Substitutions in a minibinder against the DOMON domain protein Y73F4A.2

The surface covered by the binder was mostly β-strand, a mixture of aromatic, aliphatic and polar side chains on the DOMON domain-containing protein Y73F4A.2 of Caenorhabditis elegans. All complexes were models, and the binding outcomes were predicted from them rather than measured.

Target sequence: KTCKYDSSDFEVYWRFANNSINMQFMNTDIKNNEWTGVGFGDDKNNFVGVFFMVSNNQVTVRTGSTTQHGPPTFTQSGTNTASVSTQALNYFPEDKTMSAVVQIPIQFNGRSLQSCQKWRFVKSGKIENGQLTRNDKSPKEKKVCPMECN

Starting binder, 93 residues: MKSQEEMVVDRLEEVAEKLGLSMEELIEKIEEKLSGFKDEFGKKVYEQVRKVKKEKPKSFEDFVERLIERFPEEDRIRALFYILVSLRRIEKE

Predicted structure:
């Protein structure tokens, strides 16, 4: 069973498998020098997430924690490859669309993603001088029970 | 990979139903939108969709399955994103 979050700015699908959340993430209204992402946690003042940065028609990914208004604080571990894995990162400039597949382990940044909790979809914020700024708008919230999306 | 294929099939069926298009009509429109990509990979997706269309797939599932088989495994998800972007272009018309 595949679950989704579909809005004017997002087409996001996920399944739970192999102790991971397999997520197909599309933001359909994002420009170069902007960031977007998905966060996990009921506490709007401290939640963890996966963040995508669009620059020079390329998409990069970082993980970290943030608040409702950002900007994120990135994970500082020397080896962050075990936190998530990604593939099919792409930016479609004419469509203002970024895409990615990300596998997020259920034990993620000191949190369990297994339980039902709020997921928070951050539409965009700016990237200025290599630094993320506050997101333009509060994230959209959706209660998600990932074990039901198997 | 399998869940991405299923998501794309569901989106194809949804768009065809919403717009009142046959499978063949929607594949024609997808081919048209793919012809507009300027990048090398987009051109490759366009070329393979043209070939799969000529094979007369029996369902959207068959269409997707034939399409991804024309790509090395590491490129299959990326090709599917080009289909999804093309569907969004069709919906915006």
């Amino acid at each position: 069973k595949t679950c989704k979050y579909d809005s004017s700015d997002f087409e996001v699908y996920w399944r739970f498998a192999n102790n991971s959340i397999n997520m197909q993430f599309m933001n359909t209204d994002i420009k170069n020098n902007e960031w977007t992402g998905v966060g996990f946690g009921d506490d709007k003042n401290n939640f963890v997430g996966v963040f995508f940065m669009v620059s020079n028609n390329q998409v990069t990914v970082r993980t970290g924690s943030t608040t409702q208004h950002g900007p994120p604080t990135f994970t500082q571990s020397g080896t962050n490859t075990a936190s998530v894995s990604t593939q099919a990162l792409n930016y479609f400039p004419e469509d203002k669309t970024m895409s990615a597949v990300v596998q997020i382990p259920i034990q993620f940044n000191g949190r369990s993603l297994q339980s039902c909790q709020k997921w928070r979809f951050v539409k965009s914020g700016k990237i200025e001088n290599g630094q993320l700024t506050r997101n333009d708008k509060s994230p959209k919230e959706k209660k998600v029970c990932p074990m039901e999306c198997n | 990979m399998k869940s991405q294929e299923e998501m794309v099939v569901d989106r194809l069926e949804e768009v065809a139903e919403k717009l009142g298009l046959s499978m063949e009509e929607l594949i024609e429109k997808i081919e048209e939108k793919l012809s507009g990509f300027k990048d090398e990979f987009g051109k490759k997706v366009y070329e393979q969709v043209r070939k799969v269309k000529k094979e007369k797939p029996k369902s959207f599932e068959d269409f997707v399955e034939r399409l991804i088989e024309r790509f090395p495994e590491e490129d299959r998800i990326r090709a599917l994103f080009y289909i999804l972007v093309s569907l969004r272009r069709i919906e915006k018309e």

Binder helix 1 lay against target Tyr13, Arg15 and Gln24. Helix 5 crossed target Met26, Phe92 and Val101, with arginines reaching Glu11, Glu94 and Asp95. Each mutant was compared with the parent sequence, meaning the best design at that point.

The predicted effect of S3Y/G36H/F37L/R89N was negative. Binder Tyr3 gained a hydrogen bond to the target's Trp14 backbone, but position 37 let go of target Phe92, and position 89 traded salt bridges with target Glu94 and Asp95 for a hydrogen bond. Those losses may have dominated, although no substitution was isolated.

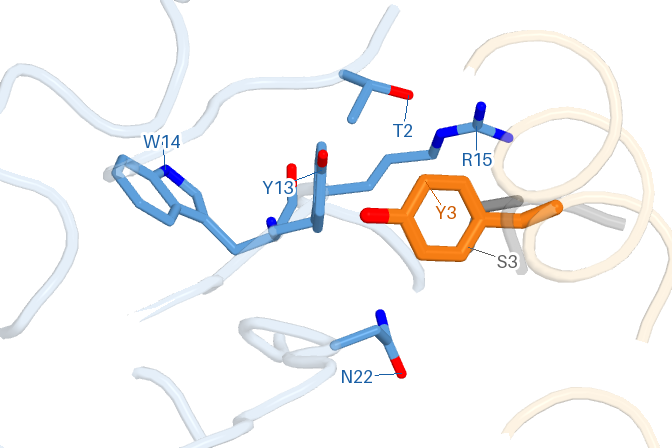
S3Y, with the old side chain gray, the new one orange, and target residues including Trp14 and Arg15 blue. In every panel, a dashed line is a polar contact in that particular model; a bond that most other predictions lack is treated as absent in the text.

K38R was predicted to be neutral. The binder's loop lysine had only grazed target Glu94, and arginine found no lasting partner, so the parent sequence stayed.

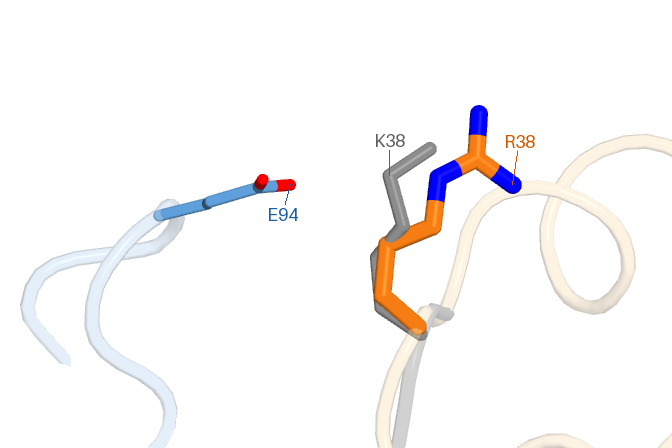
K38R beside target Glu94.

For Q4L, the predicted effect was negative. The side chain moved from target Val101 to Tyr13, and binder Arg11 lost its salt bridge to target Glu11, suggesting that leucine disturbed the seating of helix 1.

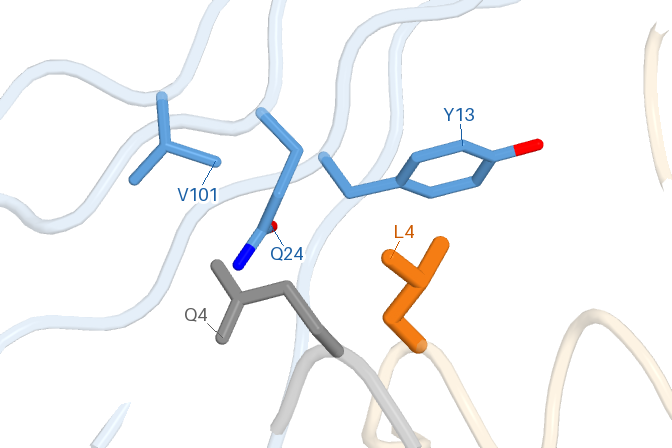
Q4L with target Tyr13, Gln24 and Val101.

S3D/F37L/R78I/F81Y made essentially no predicted difference. In a shifted pose, binder Asp3 paired with target Arg15, Ile78 met target Gln87 and Val101, and Tyr81 hydrogen-bonded to the target's Phe25 backbone. Losing the salt bridge from binder Arg11 may have helped cancel these gains.

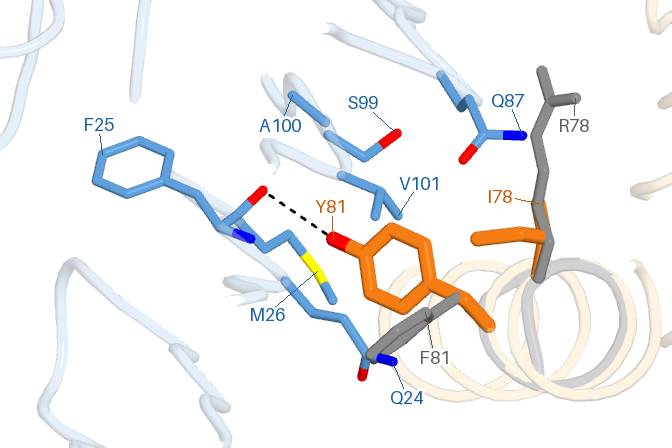
F81Y and R78I near target Phe25, Gln87 and Val101, with the old binder laid onto the new pose.

Y82H had a slightly negative predicted effect. Histidine in helix 5 still touched target Phe92 but lacked tyrosine's hydrogen bond to target Asn90, plausibly because of its shorter reach.

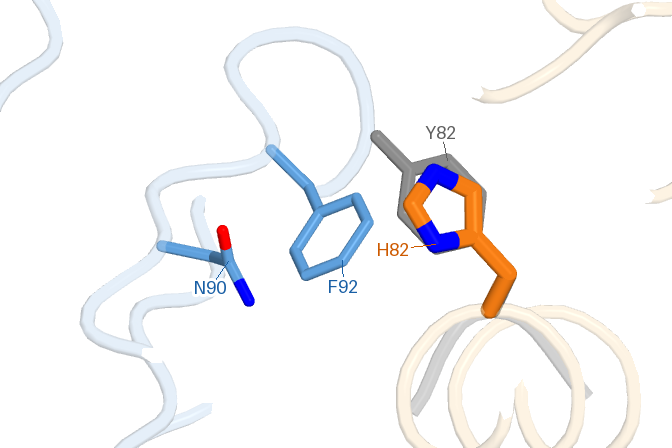
Y82H beside target Asn90 and Phe92.

With M7V/R11A/V15Y/R78Q, the predicted effect was slightly positive, and this became the parent sequence. Binder Val7 and Ala11 settled against target Tyr13, while a hydrogen bond from binder Tyr15 replaced the salt bridge from position 11 to target Glu11. Binder Gln78 stayed peripheral. Smaller side chains may have let helix 1 sit closer, since its Glu6 and Asp10 now engaged target Arg15 and Thr2, but the credit belongs to the group.

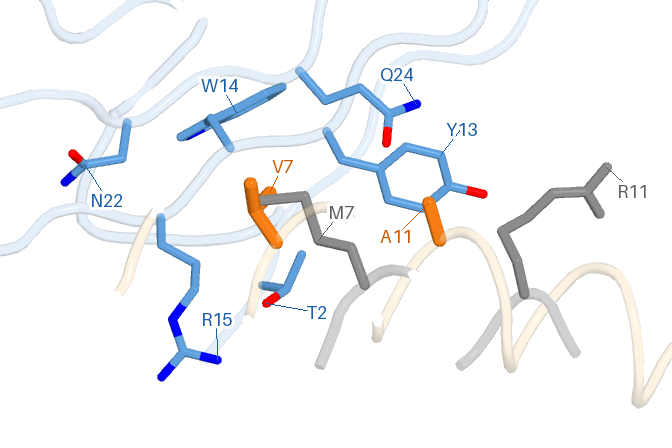
M7V and R11A near target Tyr13, Trp14 and Arg15, with the old binder superposed on the new pose.

I77W came out neutral in the prediction. Isoleucine had rested against target Gln87, Ala88 and Val101, whereas tryptophan lay by target Tyr13, Trp14 and Arg15 in a different pose. The bulky ring apparently favored another arrangement without improving on the old one.

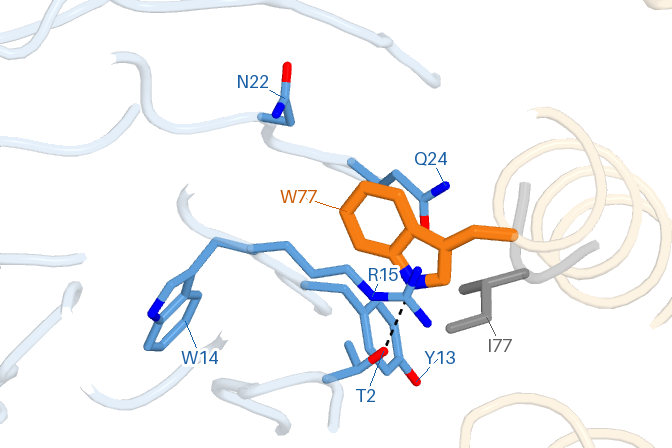
I77W with target Tyr13, Trp14 and Arg15, the old binder overlaid on the new pose.

The predicted effect of Q4H/D10S/I77D/L84F was strongly negative. The pose shifted, binder Ser10 made none of aspartate's contacts with target Thr2 and Arg15, and binder Glu6 also lost its salt bridge to that arginine. Binder Asp77 brought a charge against hydrophobic target Val101. Either change could have been costly, though the substitutions were not separated.

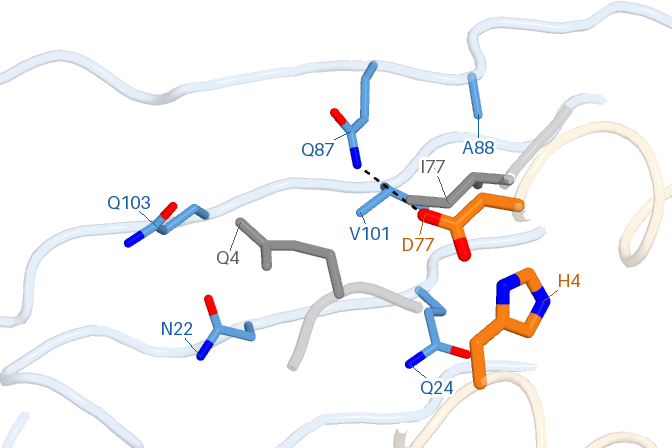
I77D and Q4H among target Gln24, Gln87 and Val101.

L84Y gave a slightly positive predicted effect and was carried forward. Like leucine, tyrosine leaned on target Met26, but it also touched target Gln24 and hydrogen-bonded to Glu11. A ring with a polar tip seems suited to this boundary between nonpolar and acidic surface.

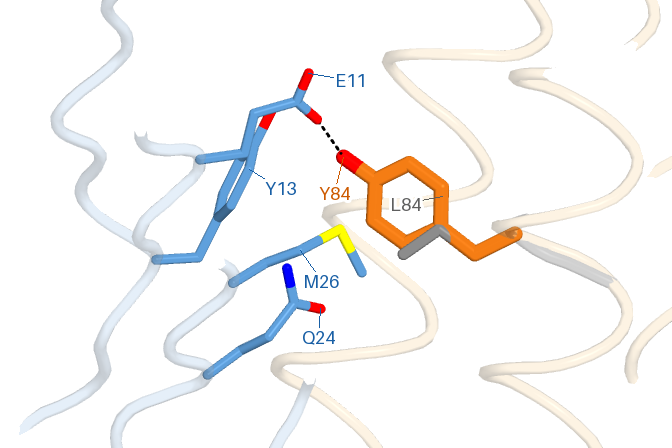
L84Y with target Glu11, Gln24 and Met26.

For R88W, the prediction was negative. Tryptophan kept the contact with target Thr28 and reached Asp95, but gave up the salt bridge to target Glu11. Charge probably mattered more than bulk at this point on helix 5.

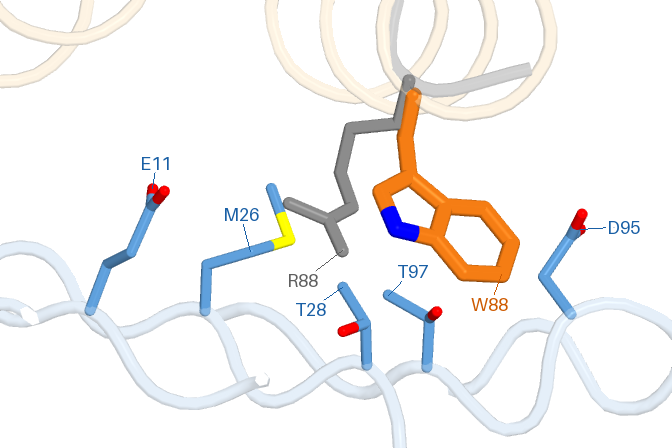
R88W near target Glu11, Thr28 and Asp95.

F81V had no appreciable predicted effect. Phenylalanine had spanned a broad target patch including Gln24, Met26, Phe92 and Val101, of which valine retained only Phe92. The contacts do not readily explain why so large a loss was tolerated.

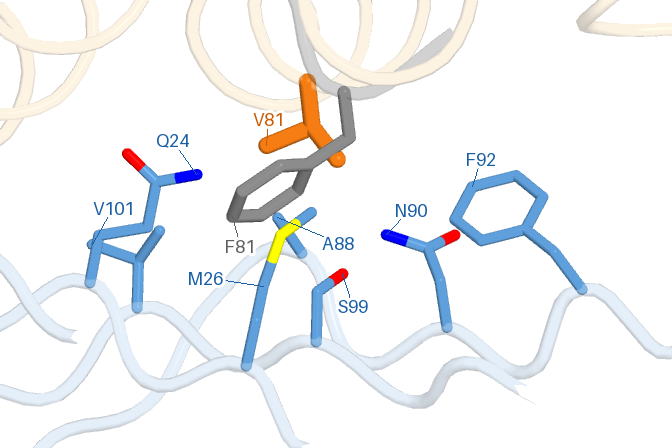
F81V facing target Met26, Phe92 and Val101.

V7M/A11R/Q78K/F81I was neutral overall in the prediction. Binder Met7 extended to target Asn22 and Gln24, and binder Ile81 touched target Phe92 and Val101. However, binder Arg11 sat near the like charge of target Arg15, and position 78 lost a hydrogen bond that glutamine had by then formed with target Asn90. Gains and penalties may have balanced.

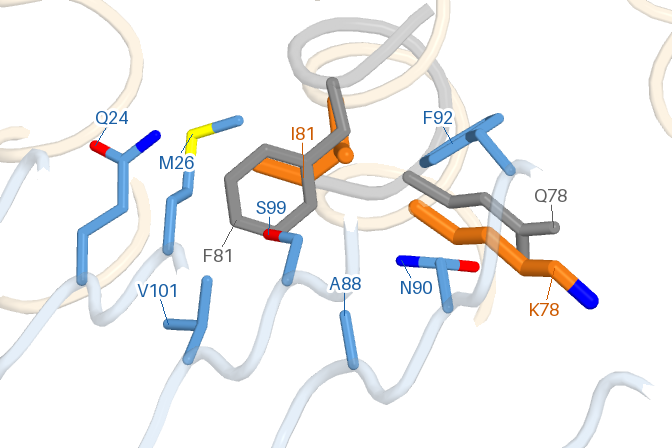
F81I and Q78K with target Asn90, Phe92 and Val101.

The predicted effect of S3V/I77V was slightly positive, making it the new parent sequence. Binder Val3 exchanged serine's hydrogen bond to target Asn22 for packing against that residue and Arg15. Binder Val77 kept isoleucine's target partners, Gln87, Ala88 and Val101. Which valine helped was unresolved.

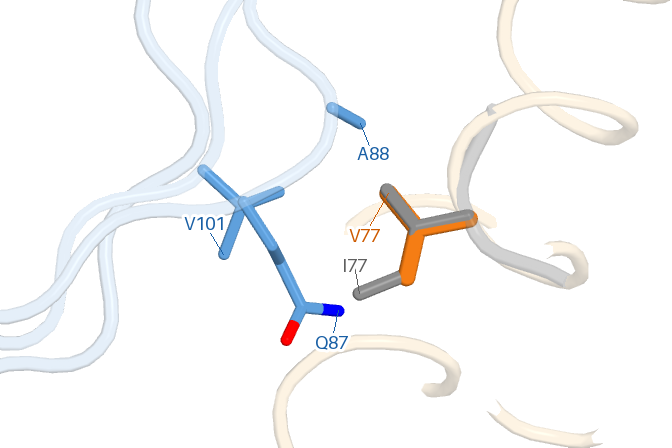
I77V against target Gln87, Ala88 and Val101.

Q78Y left the prediction about where it was. Tyrosine preserved glutamine's hydrogen bond to target Asn90 and added packing there and at target Ala88, with no evident net benefit.

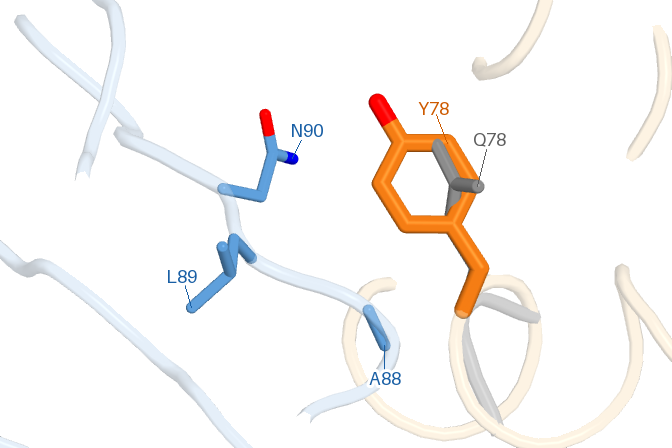
Q78Y beside target Ala88 and Asn90.

V8M produced a slightly negative predicted effect. Both side chains touched target Gln24, but with methionine present, binder Phe81 lost its contact with that residue. The longer chain may have crowded the space between the helices.

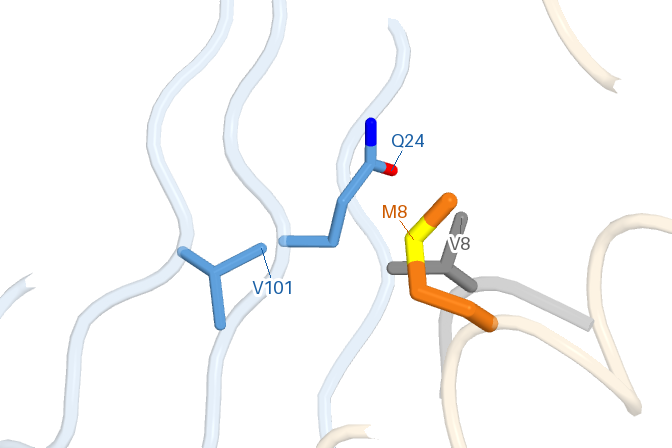
V8M near target Gln24 and Val101.

For Y84H, the predicted effect was negative. Histidine kept the hydrogen bond to target Glu11 and added another to Gln24, so the local contacts offer no explanation. The cost may have arisen in helix 1, where binder Asp10 lost its salt bridge to target Arg15.

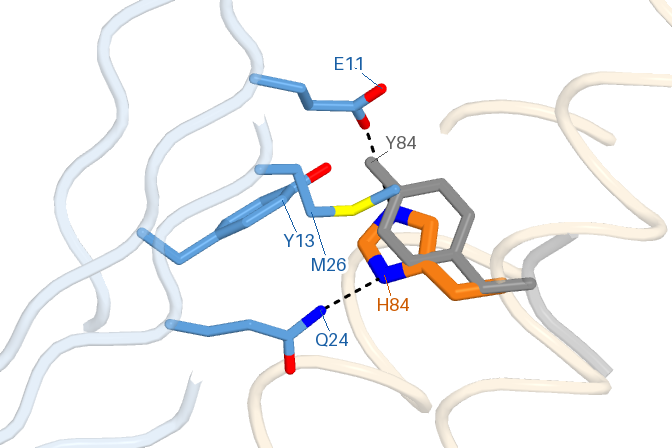
Y84H among target Glu11, Tyr13, Gln24 and Met26.

V3T/V7M was predicted to be neutral. Binder Thr3 touched target Ala17 instead of Arg15, and binder Met7 added contacts with target Arg15 and Asn22. Binder Asp10 meanwhile released target Thr2, perhaps offsetting the extra packing.

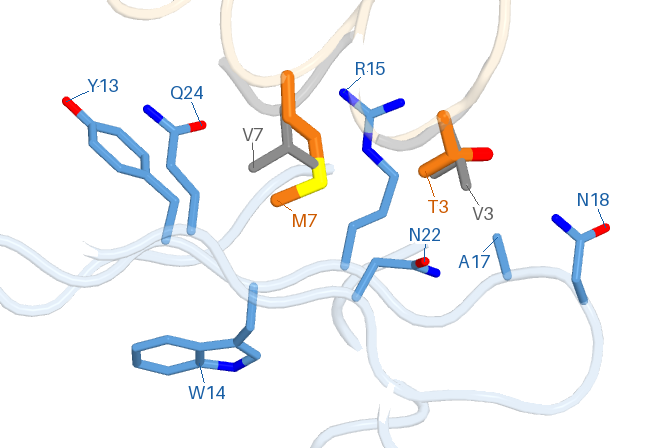
V7M and V3T with target Arg15, Ala17 and Asn22.

F81I alone had a positive predicted effect and was kept. Isoleucine held on to target Gln24, Met26 and Val101 and picked up Phe92, while giving up Ala88, Ser99 and Ala100. It may have fitted more easily than phenylalanine while reaching farther than valine. Its earlier neutral showing came with other substitutions and a different parent sequence.

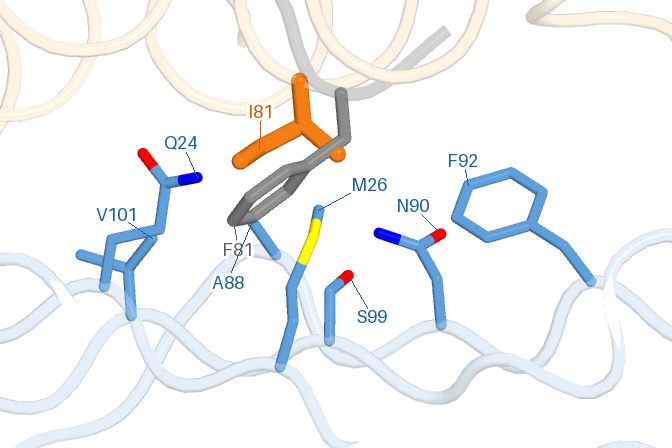
F81I facing target Gln24, Met26, Phe92 and Val101.

That mutant was the best design overall, carrying S3V/M7V/R11A/V15Y/I77V/R78Q/F81I/L84Y. Relative to the start, the predicted effect was strongly positive, and the interface was modeled with confidence.

Final binder: MKVQEEVVVDALEEYAEKLGLSMEELIEKIEEKLSGFKDEFGKKVYEQVRKVKKEKPKSFEDFVERLIERFPEEDRVQALIYIYVSLRRIEKE

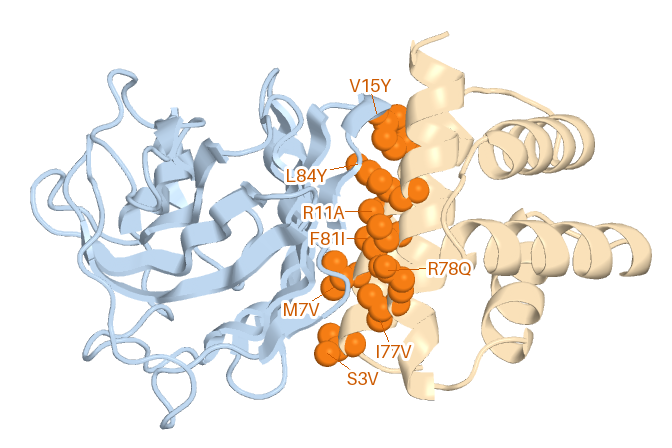
The final complex, with the target pale blue, the binder pale orange and the substituted side chains as orange spheres.

Taken together, the predictions favored compact nonpolar side chains flanked by complementary charges. On binder helix 5, that meant Val77 against target Gln87 and Val101, a medium-sized branched Ile81 over target Met26 and Phe92, and Tyr84 reaching target Glu11. Binder Phe37, Tyr82 and Val85 also gathered around target Phe92, and binder Gln78 supplied a hydrogen bond to target Asn90. Positive charges at binder positions 88 and 89 matched target Glu11, Glu94 and Asp95.

On helix 1, the favored combination was small residues at 3, 7, 8 and 11, glutamine at 4, acids at 6 and 10 for target Arg15, and another at 14 for target Lys4, though most of these were never varied alone. The predictions argued against leucine at binder position 4, methionine at 8, histidine at 82 or 84, tryptophan at 88 and, less certainly, aspartate at 77. Extra contacts alone were a poor guide, especially when they came at the expense of a salt bridge.